Researcher: The target is a secretion system C-terminal sorting domain-containing protein from Bacteroidota.

Target sequence: MDYKLNNYPNPFNESTVIEATIPENTSGEIIITDVTGKQVQRVVLSTSKNKVELQGNELGYGIFFYSLYINGEYIQTKKLIRIQ

Starting antibody Fv, numbered sequentially along each chain: VH: DVQLQESGPSLVKPSQTLSLTCSVTGDSISRDDQSWIRKFPGNRLEYMGYVSSRGRTKYNPSLKSRISITRDTSKNQYYLDLNSVTTEDTATYYCANPHMIYWGQGTLVTVSA VL: DIVLTQSPATLSVTPGNSVSLSCRASQSVGDSLHWYQQKSHESPRLLIKFEDVKMSGIPSRFSGSGSGTDFTLSINSVETEDFGMYFCQQQDYRPWTFGGGTKLEIK

Modeller: Every structure and every effect on binding discussed here is computed, not measured.

Researcher: What happens with phenylalanine in place of VH His99, in CDR-H3?

Modeller: The swap is predicted to be neutral. The histidine rests against target Tyr74, whereas the phenylalanine lies against Ser67 and Thr77. Elsewhere, VH Arg54 reaches target Asn71 and VL Ser56 reaches Thr36, but VH Asp33 leaves Tyr69. These gains and losses seem to cancel, and the starting design remains the running best.

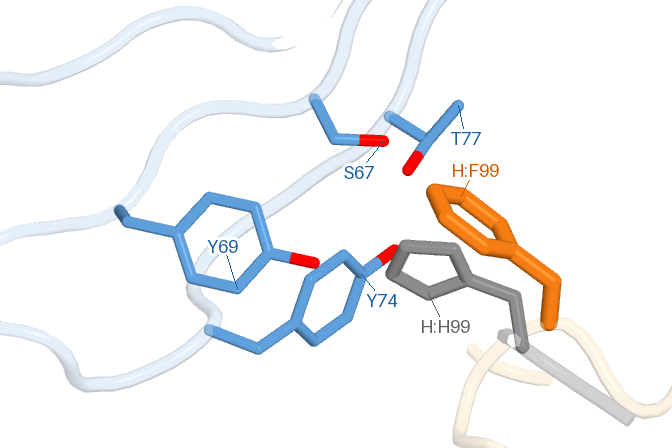
Phenylalanine in place of VH His99, with the old side chain in gray, the new one in orange, and target Ser67, Tyr69, Tyr74 and Thr77 in blue. Here and below, any dashes link polar atoms that lie close in one sampled model; the text counts only contacts that most of the models share.

Researcher: And glutamate in place of VL Gly30, in CDR-L1, together with threonine in place of VL Met55, in CDR-L2?

Modeller: Predicted affinity rises, and the pair becomes the running best. Gly30 has no lasting contact, while the glutamate forms a salt bridge with target Lys78. The shorter Thr55 gives up the methionine's packing against target Val35 and Phe65. VL Phe50 gains a backbone hydrogen bond to target Lys79, and VL Asp92 gains hydrogen bonds to Gln76, although VH loosens its hold on Glu29, Tyr69 and Gly72. An acid beside a lysine is a plausible benefit, but neither swap appears alone, so the credit cannot be assigned.

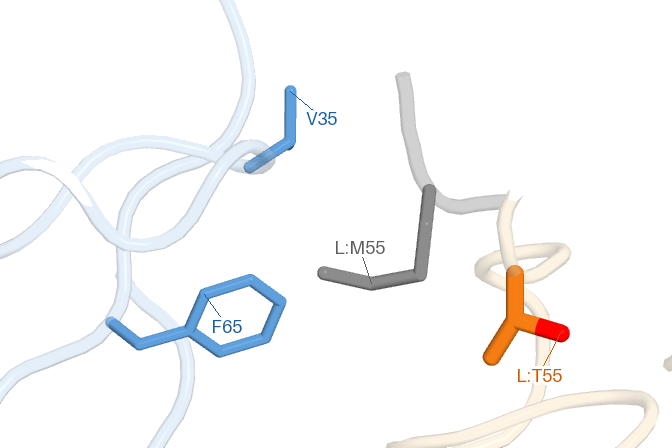
Threonine in place of VL Met55, with target Val35 and Phe65.

Researcher: On that background, how does phenylalanine in place of VH His99 fare?

Modeller: Here it is predicted to destabilize the complex, so the histidine stays. His99 now only grazes target Thr77, and the phenylalanine packs against it. VL Lys49 gains a hydrogen bond to the backbone of target Val35, while VL Asp92 loses its backbone bond with Gln76. Those changes do not clearly explain the drop, but the same swap can evidently have different predicted effects in different backgrounds.

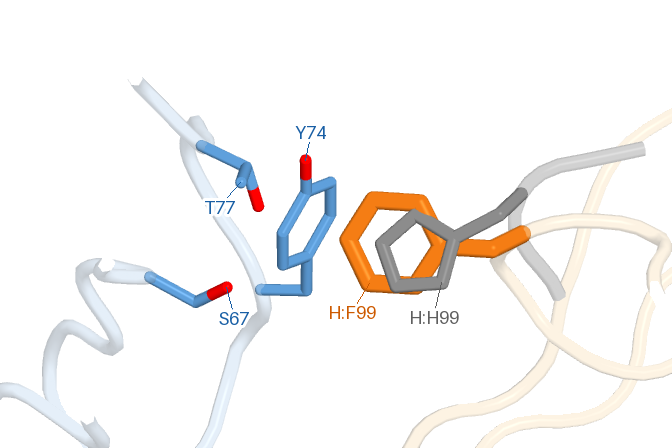
Phenylalanine in place of VH His99, with target Ser67, Tyr74 and Thr77.

Researcher: What about lysine in place of VH Arg31, in CDR-H1?

Modeller: It scores level with the running best and is not kept. Neither side chain holds a contact with the target, and the positive charge is preserved. The backbone bond between VL Asp92 and target Gln76 disappears here too, without apparent cost.

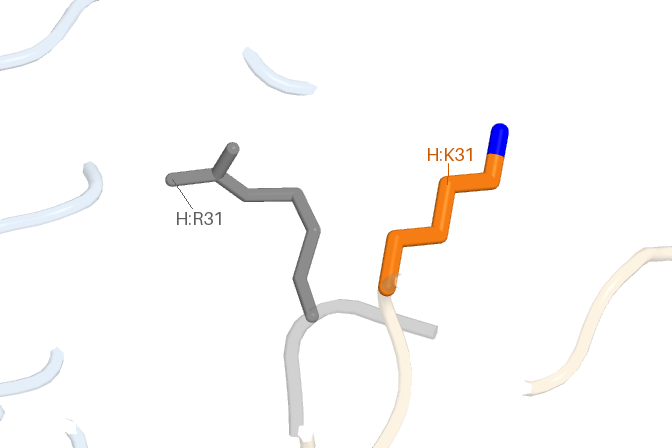
Lysine in place of VH Arg31, with the old binder overlaid on the new pose and no target residue near enough to draw.

Researcher: Suppose we put threonine in place of VL Phe50, in CDR-L2, and methionine in place of VL Arg94, in CDR-L3?

Modeller: Predicted affinity falls sharply, and the pair is dropped. In the running best, Phe50 lies against target Phe65, Thr77 and Lys79, and Arg94 hydrogen-bonds to the backbone of Tyr74. The variant cannot be placed reliably on the target, so its contacts are unknown. Threonine lacks the broad aromatic face and methionine lacks arginine's hydrogen-bond donors; either loss could be responsible.

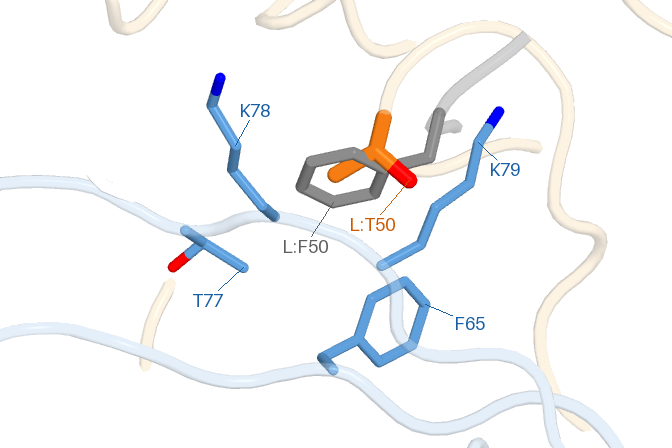
Threonine in place of VL Phe50, with target Phe65, Thr77, Lys78 and Lys79.

Researcher: How about tryptophan in place of VL Asp31, in CDR-L1, with alanine in place of VL Asp92, in CDR-L3?

Modeller: That design is predicted to be strongly deleterious and is set aside. Asp31 sits against target Lys79, while Asp92 hydrogen-bonds to Gln76 and forms a salt bridge with Lys78. With both replaced, no dependable binding arrangement emerges. Removing acids beside these lysines probably hurts, and the bulky tryptophan may also crowd the site, but the effects cannot be separated.

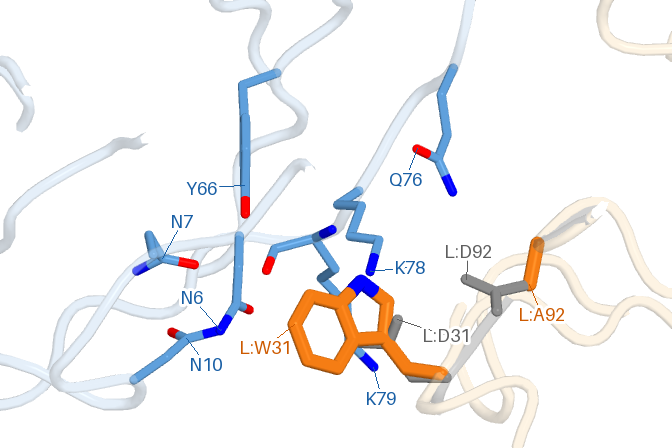
Tryptophan in place of VL Asp31 and alanine in place of VL Asp92, overlaid on the earlier design's pose near target Gln76, Lys78 and Lys79.

Researcher: What does glutamine in place of VH Asp32 do in CDR-H1?

Modeller: It scores below the running best, so the aspartate remains. Neither residue keeps in touch with the target. VH Ser52 and VL Lys49 gain hydrogen bonds to the backbones of target Gly72 and Val35, respectively, while VL Asp92 loses its bonds to Gln76. Any effect seems indirect, and the contacts leave its cause unclear.

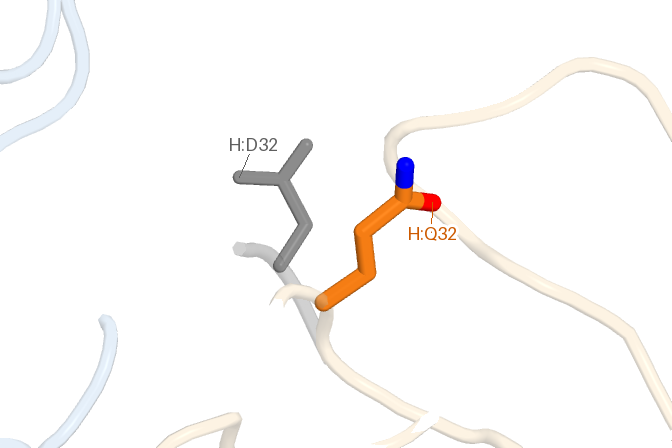
Glutamine in place of VH Asp32, with the old binder overlaid on the new pose and no target residue within drawing range.

Researcher: And asparagine in place of VH Arg31?

Modeller: Predicted affinity holds steady, and the running best is unchanged. Like arginine and lysine, asparagine makes no stable contact here. Since it is shorter and uncharged, neither length nor positive charge appears important at this position.

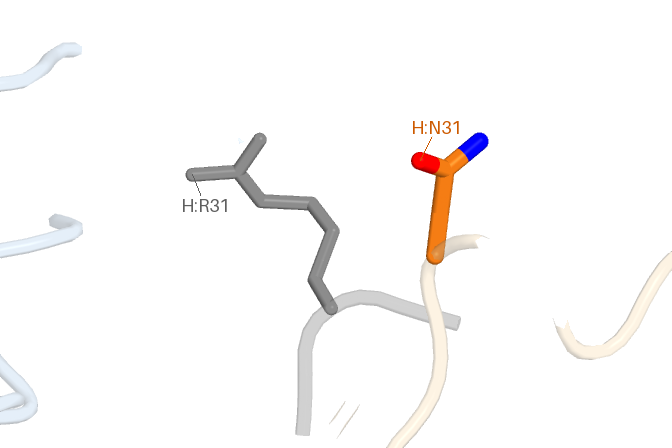
Asparagine in place of VH Arg31, with the old binder overlaid on the new pose and no target residue close enough to show.

Researcher: What comes of methionine in place of VH Arg56, in CDR-H2, plus tyrosine in place of VL Asp52, in CDR-L2?

Modeller: Together they are predicted to destabilize the complex and are not carried forward. Arg56 hydrogen-bonds to the backbone of target Asn71 and lies along Glu73; methionine does neither. Tyr52 packs against target Ile63 and Lys79 but sacrifices the aspartate's salt bridge to that lysine. VL Glu51 takes up a bridge to Lys79 and VL Lys49 engages target Val35, while VL Asp92 loses its bonds to Gln76. Each swap removes a charge that complements the target, so either may contribute.

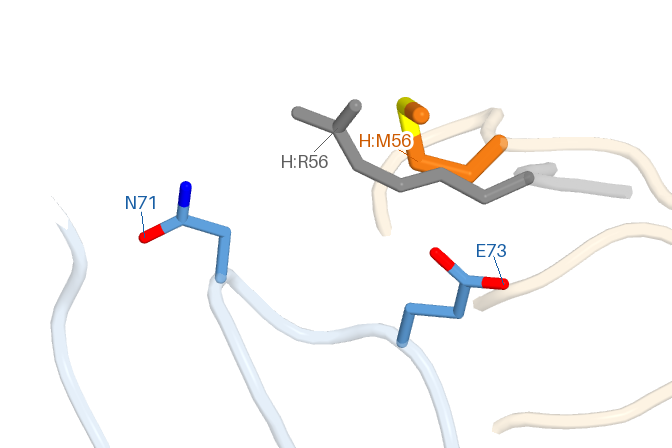
Methionine in place of VH Arg56, with target Asn71 and Glu73.

Researcher: What about proline in place of VL Phe50, on its own?

Modeller: This design scores far below the running best, and Phe50 stays. No trustworthy pose is found for it. Proline removes the aromatic ring that covers target Phe65, Thr77 and Lys79, and its constrained backbone could disturb the hydrogen bond to Lys79. Along with the threonine design, this suggests that Phe50 is an anchor, though proline may also distort the loop.

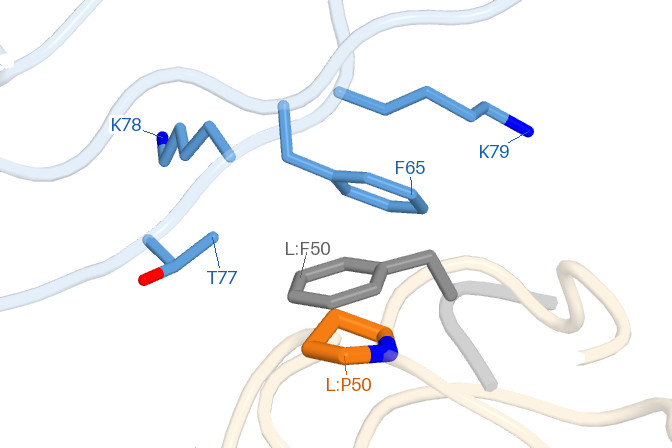
Proline in place of VL Phe50, with target Phe65, Thr77, Lys78 and Lys79.

Researcher: How does leucine in place of VH Ser53, in CDR-H2, turn out?

Modeller: The swap is predicted to be beneficial and joins the running best. Serine has no persistent contact, but leucine reaches the ring of target Tyr69. VH Asp33 now packs against and hydrogen-bonds to that tyrosine, and VH Ser52 regains its bond to the Gly72 backbone. VL Asp92 lets go of target Gln76. A larger nonpolar side chain probably covers exposed aromatic surface and helps seat the neighboring VH residues.

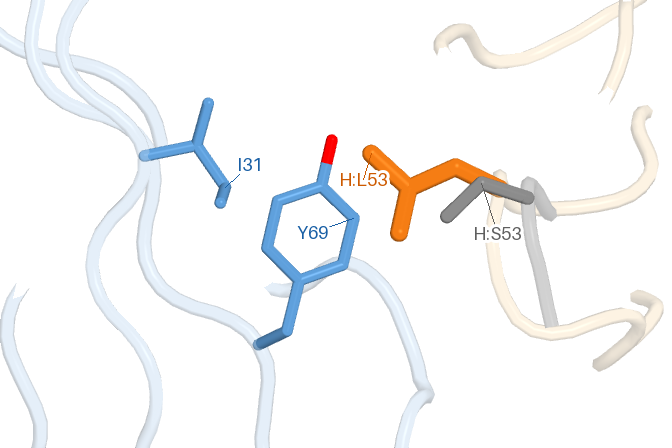
Leucine in place of VH Ser53, with target Ile31 and Tyr69 and the old binder overlaid on the new pose.

Researcher: And next door, phenylalanine in place of VH Arg54?

Modeller: The predicted effect is neutral, so arginine is retained. Arg54 touches target Gly72 and forms a salt bridge with Glu29, but also sits near the like-charged Arg42. Phenylalanine spreads across all of those, plus Ile31 and Tyr69. Wider packing and relief from repulsion may offset the lost bridge. Elsewhere, VH Lys58 and VL Lys49 gain packing, while VL Arg94 loses a hydrogen bond to the backbone of target Ile75.

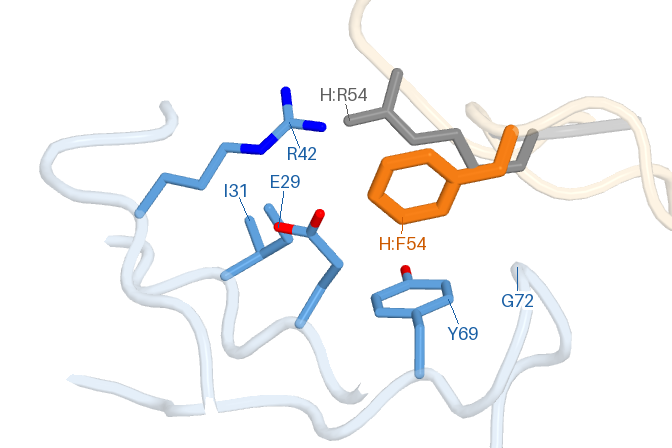
Phenylalanine in place of VH Arg54, with target Glu29, Ile31, Arg42, Tyr69 and Gly72.

Researcher: What if we combine lysine in place of VH Asp33, in CDR-H1, with aspartate in place of VL Phe50?

Modeller: The complex is predicted to be greatly destabilized, and neither swap is kept. The variant has no convincing placement on the target. Lysine reverses the charge of a residue that hydrogen-bonds to target Tyr69, and aspartate puts a small charged group where a ring meets Phe65. This fits the other designs lacking Phe50, but leaves the cost of Lys33 itself unknown.

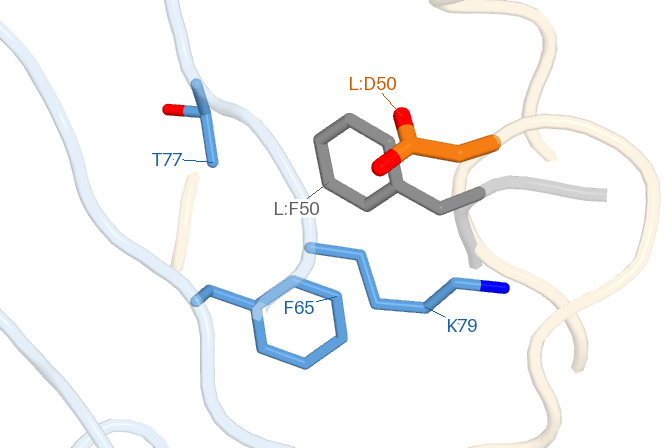
Aspartate in place of VL Phe50, with target Phe65, Thr77 and Lys79.

Researcher: What happens with glycine in place of VH Arg56?

Modeller: Predicted affinity falls, so the running best stands. Arginine lies across target Gly72 and Glu73 and hydrogen-bonds to the Asn71 backbone, whereas glycine merely brushes Gly72. This swap comes alone, so the side chain appears to matter, though added loop flexibility could contribute.

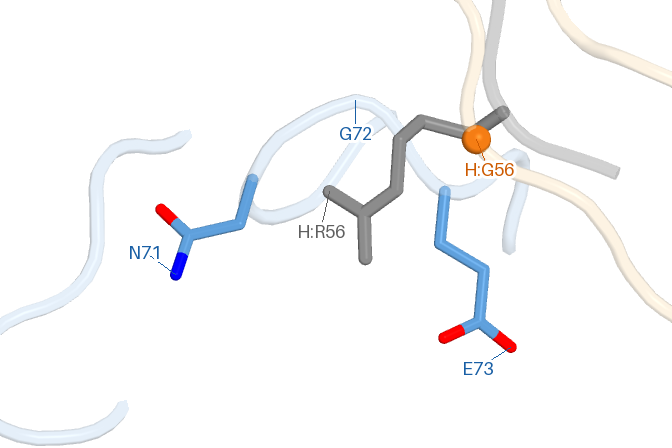
Glycine in place of VH Arg56, with target Asn71, Gly72 and Glu73.

Researcher: And lysine in place of VH Arg56?

Modeller: It scores about even with the running best, which keeps its arginine. Lysine loses the bond to target Asn71 but preserves the packing against Gly72 and Glu73. Taken with glycine and the methionine pair, this suggests that a long, positive side chain near Glu73 matters more than that particular hydrogen bond.

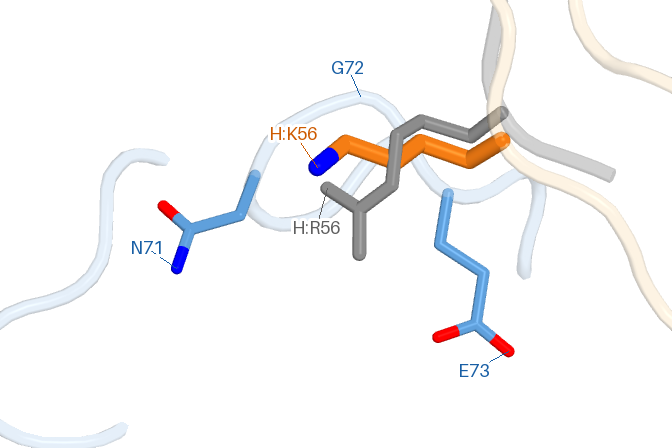
Lysine in place of VH Arg56, with target Asn71, Gly72 and Glu73.

Researcher: How about threonine in place of VH Ser52, also in CDR-H2?

Modeller: It is predicted to stabilize the complex and gives a new running best. Threonine keeps serine's contact with target Tyr69 and its hydrogen bond to the Gly72 backbone, while extending the packing to Glu73 and Tyr74. VH Arg56 gains a salt bridge with target Glu73 and VL Lys49 settles against Val35, although VH Tyr50 and VL Arg94 lose hydrogen bonds to the backbones of target Tyr74 and Ile75, respectively. The extra methyl group likely fills space without sacrificing the hydroxyl.

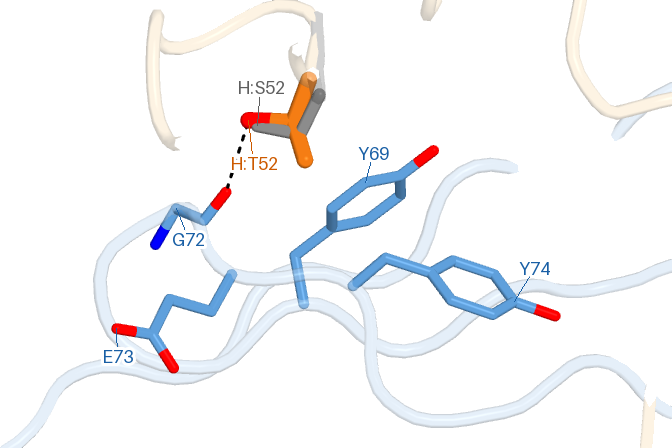
Threonine in place of VH Ser52, with target Tyr69, Gly72, Glu73 and Tyr74.

Researcher: What does arginine in place of VH Asp32 do?

Modeller: Predicted affinity is essentially unchanged, and the swap is not adopted. Aspartate makes no regular contact, while arginine reaches the backbone of target Gly37 with a hydrogen bond that brings no evident gain. Tolerating this charge reversal argues against blaming the glutamine result simply on lost negative charge, although the backgrounds differ.

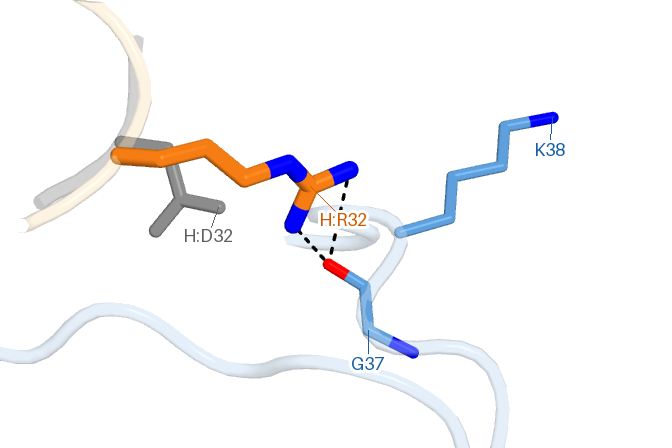
Arginine in place of VH Asp32, with target Gly37 and Lys38.

Researcher: Which design is best overall?

Modeller: The one carrying VH Thr52 and Leu53 with VL Glu30 and Thr55. Its predicted affinity is far above the starting design's, and its interface is modelled with confidence.

Its sequence is: VH: DVQLQESGPSLVKPSQTLSLTCSVTGDSISRDDQSWIRKFPGNRLEYMGYVTLRGRTKYNPSLKSRISITRDTSKNQYYLDLNSVTTEDTATYYCANPHMIYWGQGTLVTVSA VL: DIVLTQSPATLSVTPGNSVSLSCRASQSVEDSLHWYQQKSHESPRLLIKFEDVKTSGIPSRFSGSGSGTDFTLSINSVETEDFGMYFCQQQDYRPWTFGGGTKLEIK

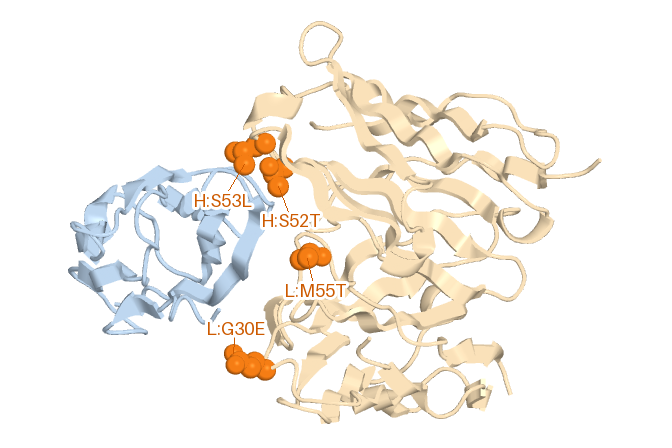
The whole final complex, with the target in pale blue, the binder in pale orange and side chains that differ from the start as orange spheres.

Researcher: What does this target want from a binder?

Modeller: The predictions favor snug packing around the target strands carrying Tyr69 and Tyr74 and the loop between them. That means a small hydroxyl-bearing side chain at VH 52, preferably threonine, a nonpolar one such as leucine at VH 53 against target Ile31 and Tyr69, and arginine or lysine at VH 56 beside Glu73. VH Asp33 also holds target Tyr69, while VH Tyr50 and VL Gln91, Arg94 and Trp96 surround Tyr74. VH 54 accepts either arginine or phenylalanine.

Around target Phe65, they favor keeping the aromatic VL Phe50, flanked by VL Lys49 and Val53, with the acidic VL Asp31 and Asp52 facing target Lys79. The evidence for those acids comes from paired swaps, and the salt bridge from VL Glu30 is not seen in the final model.

The predictions argue against replacing VL Phe50 with small or polar residues, stripping acids from beside the target's lysines, or removing the long positive side chain at VH 56. The swaps at VH 31, 32 and 99 bring no predicted gain, even when they add a contact.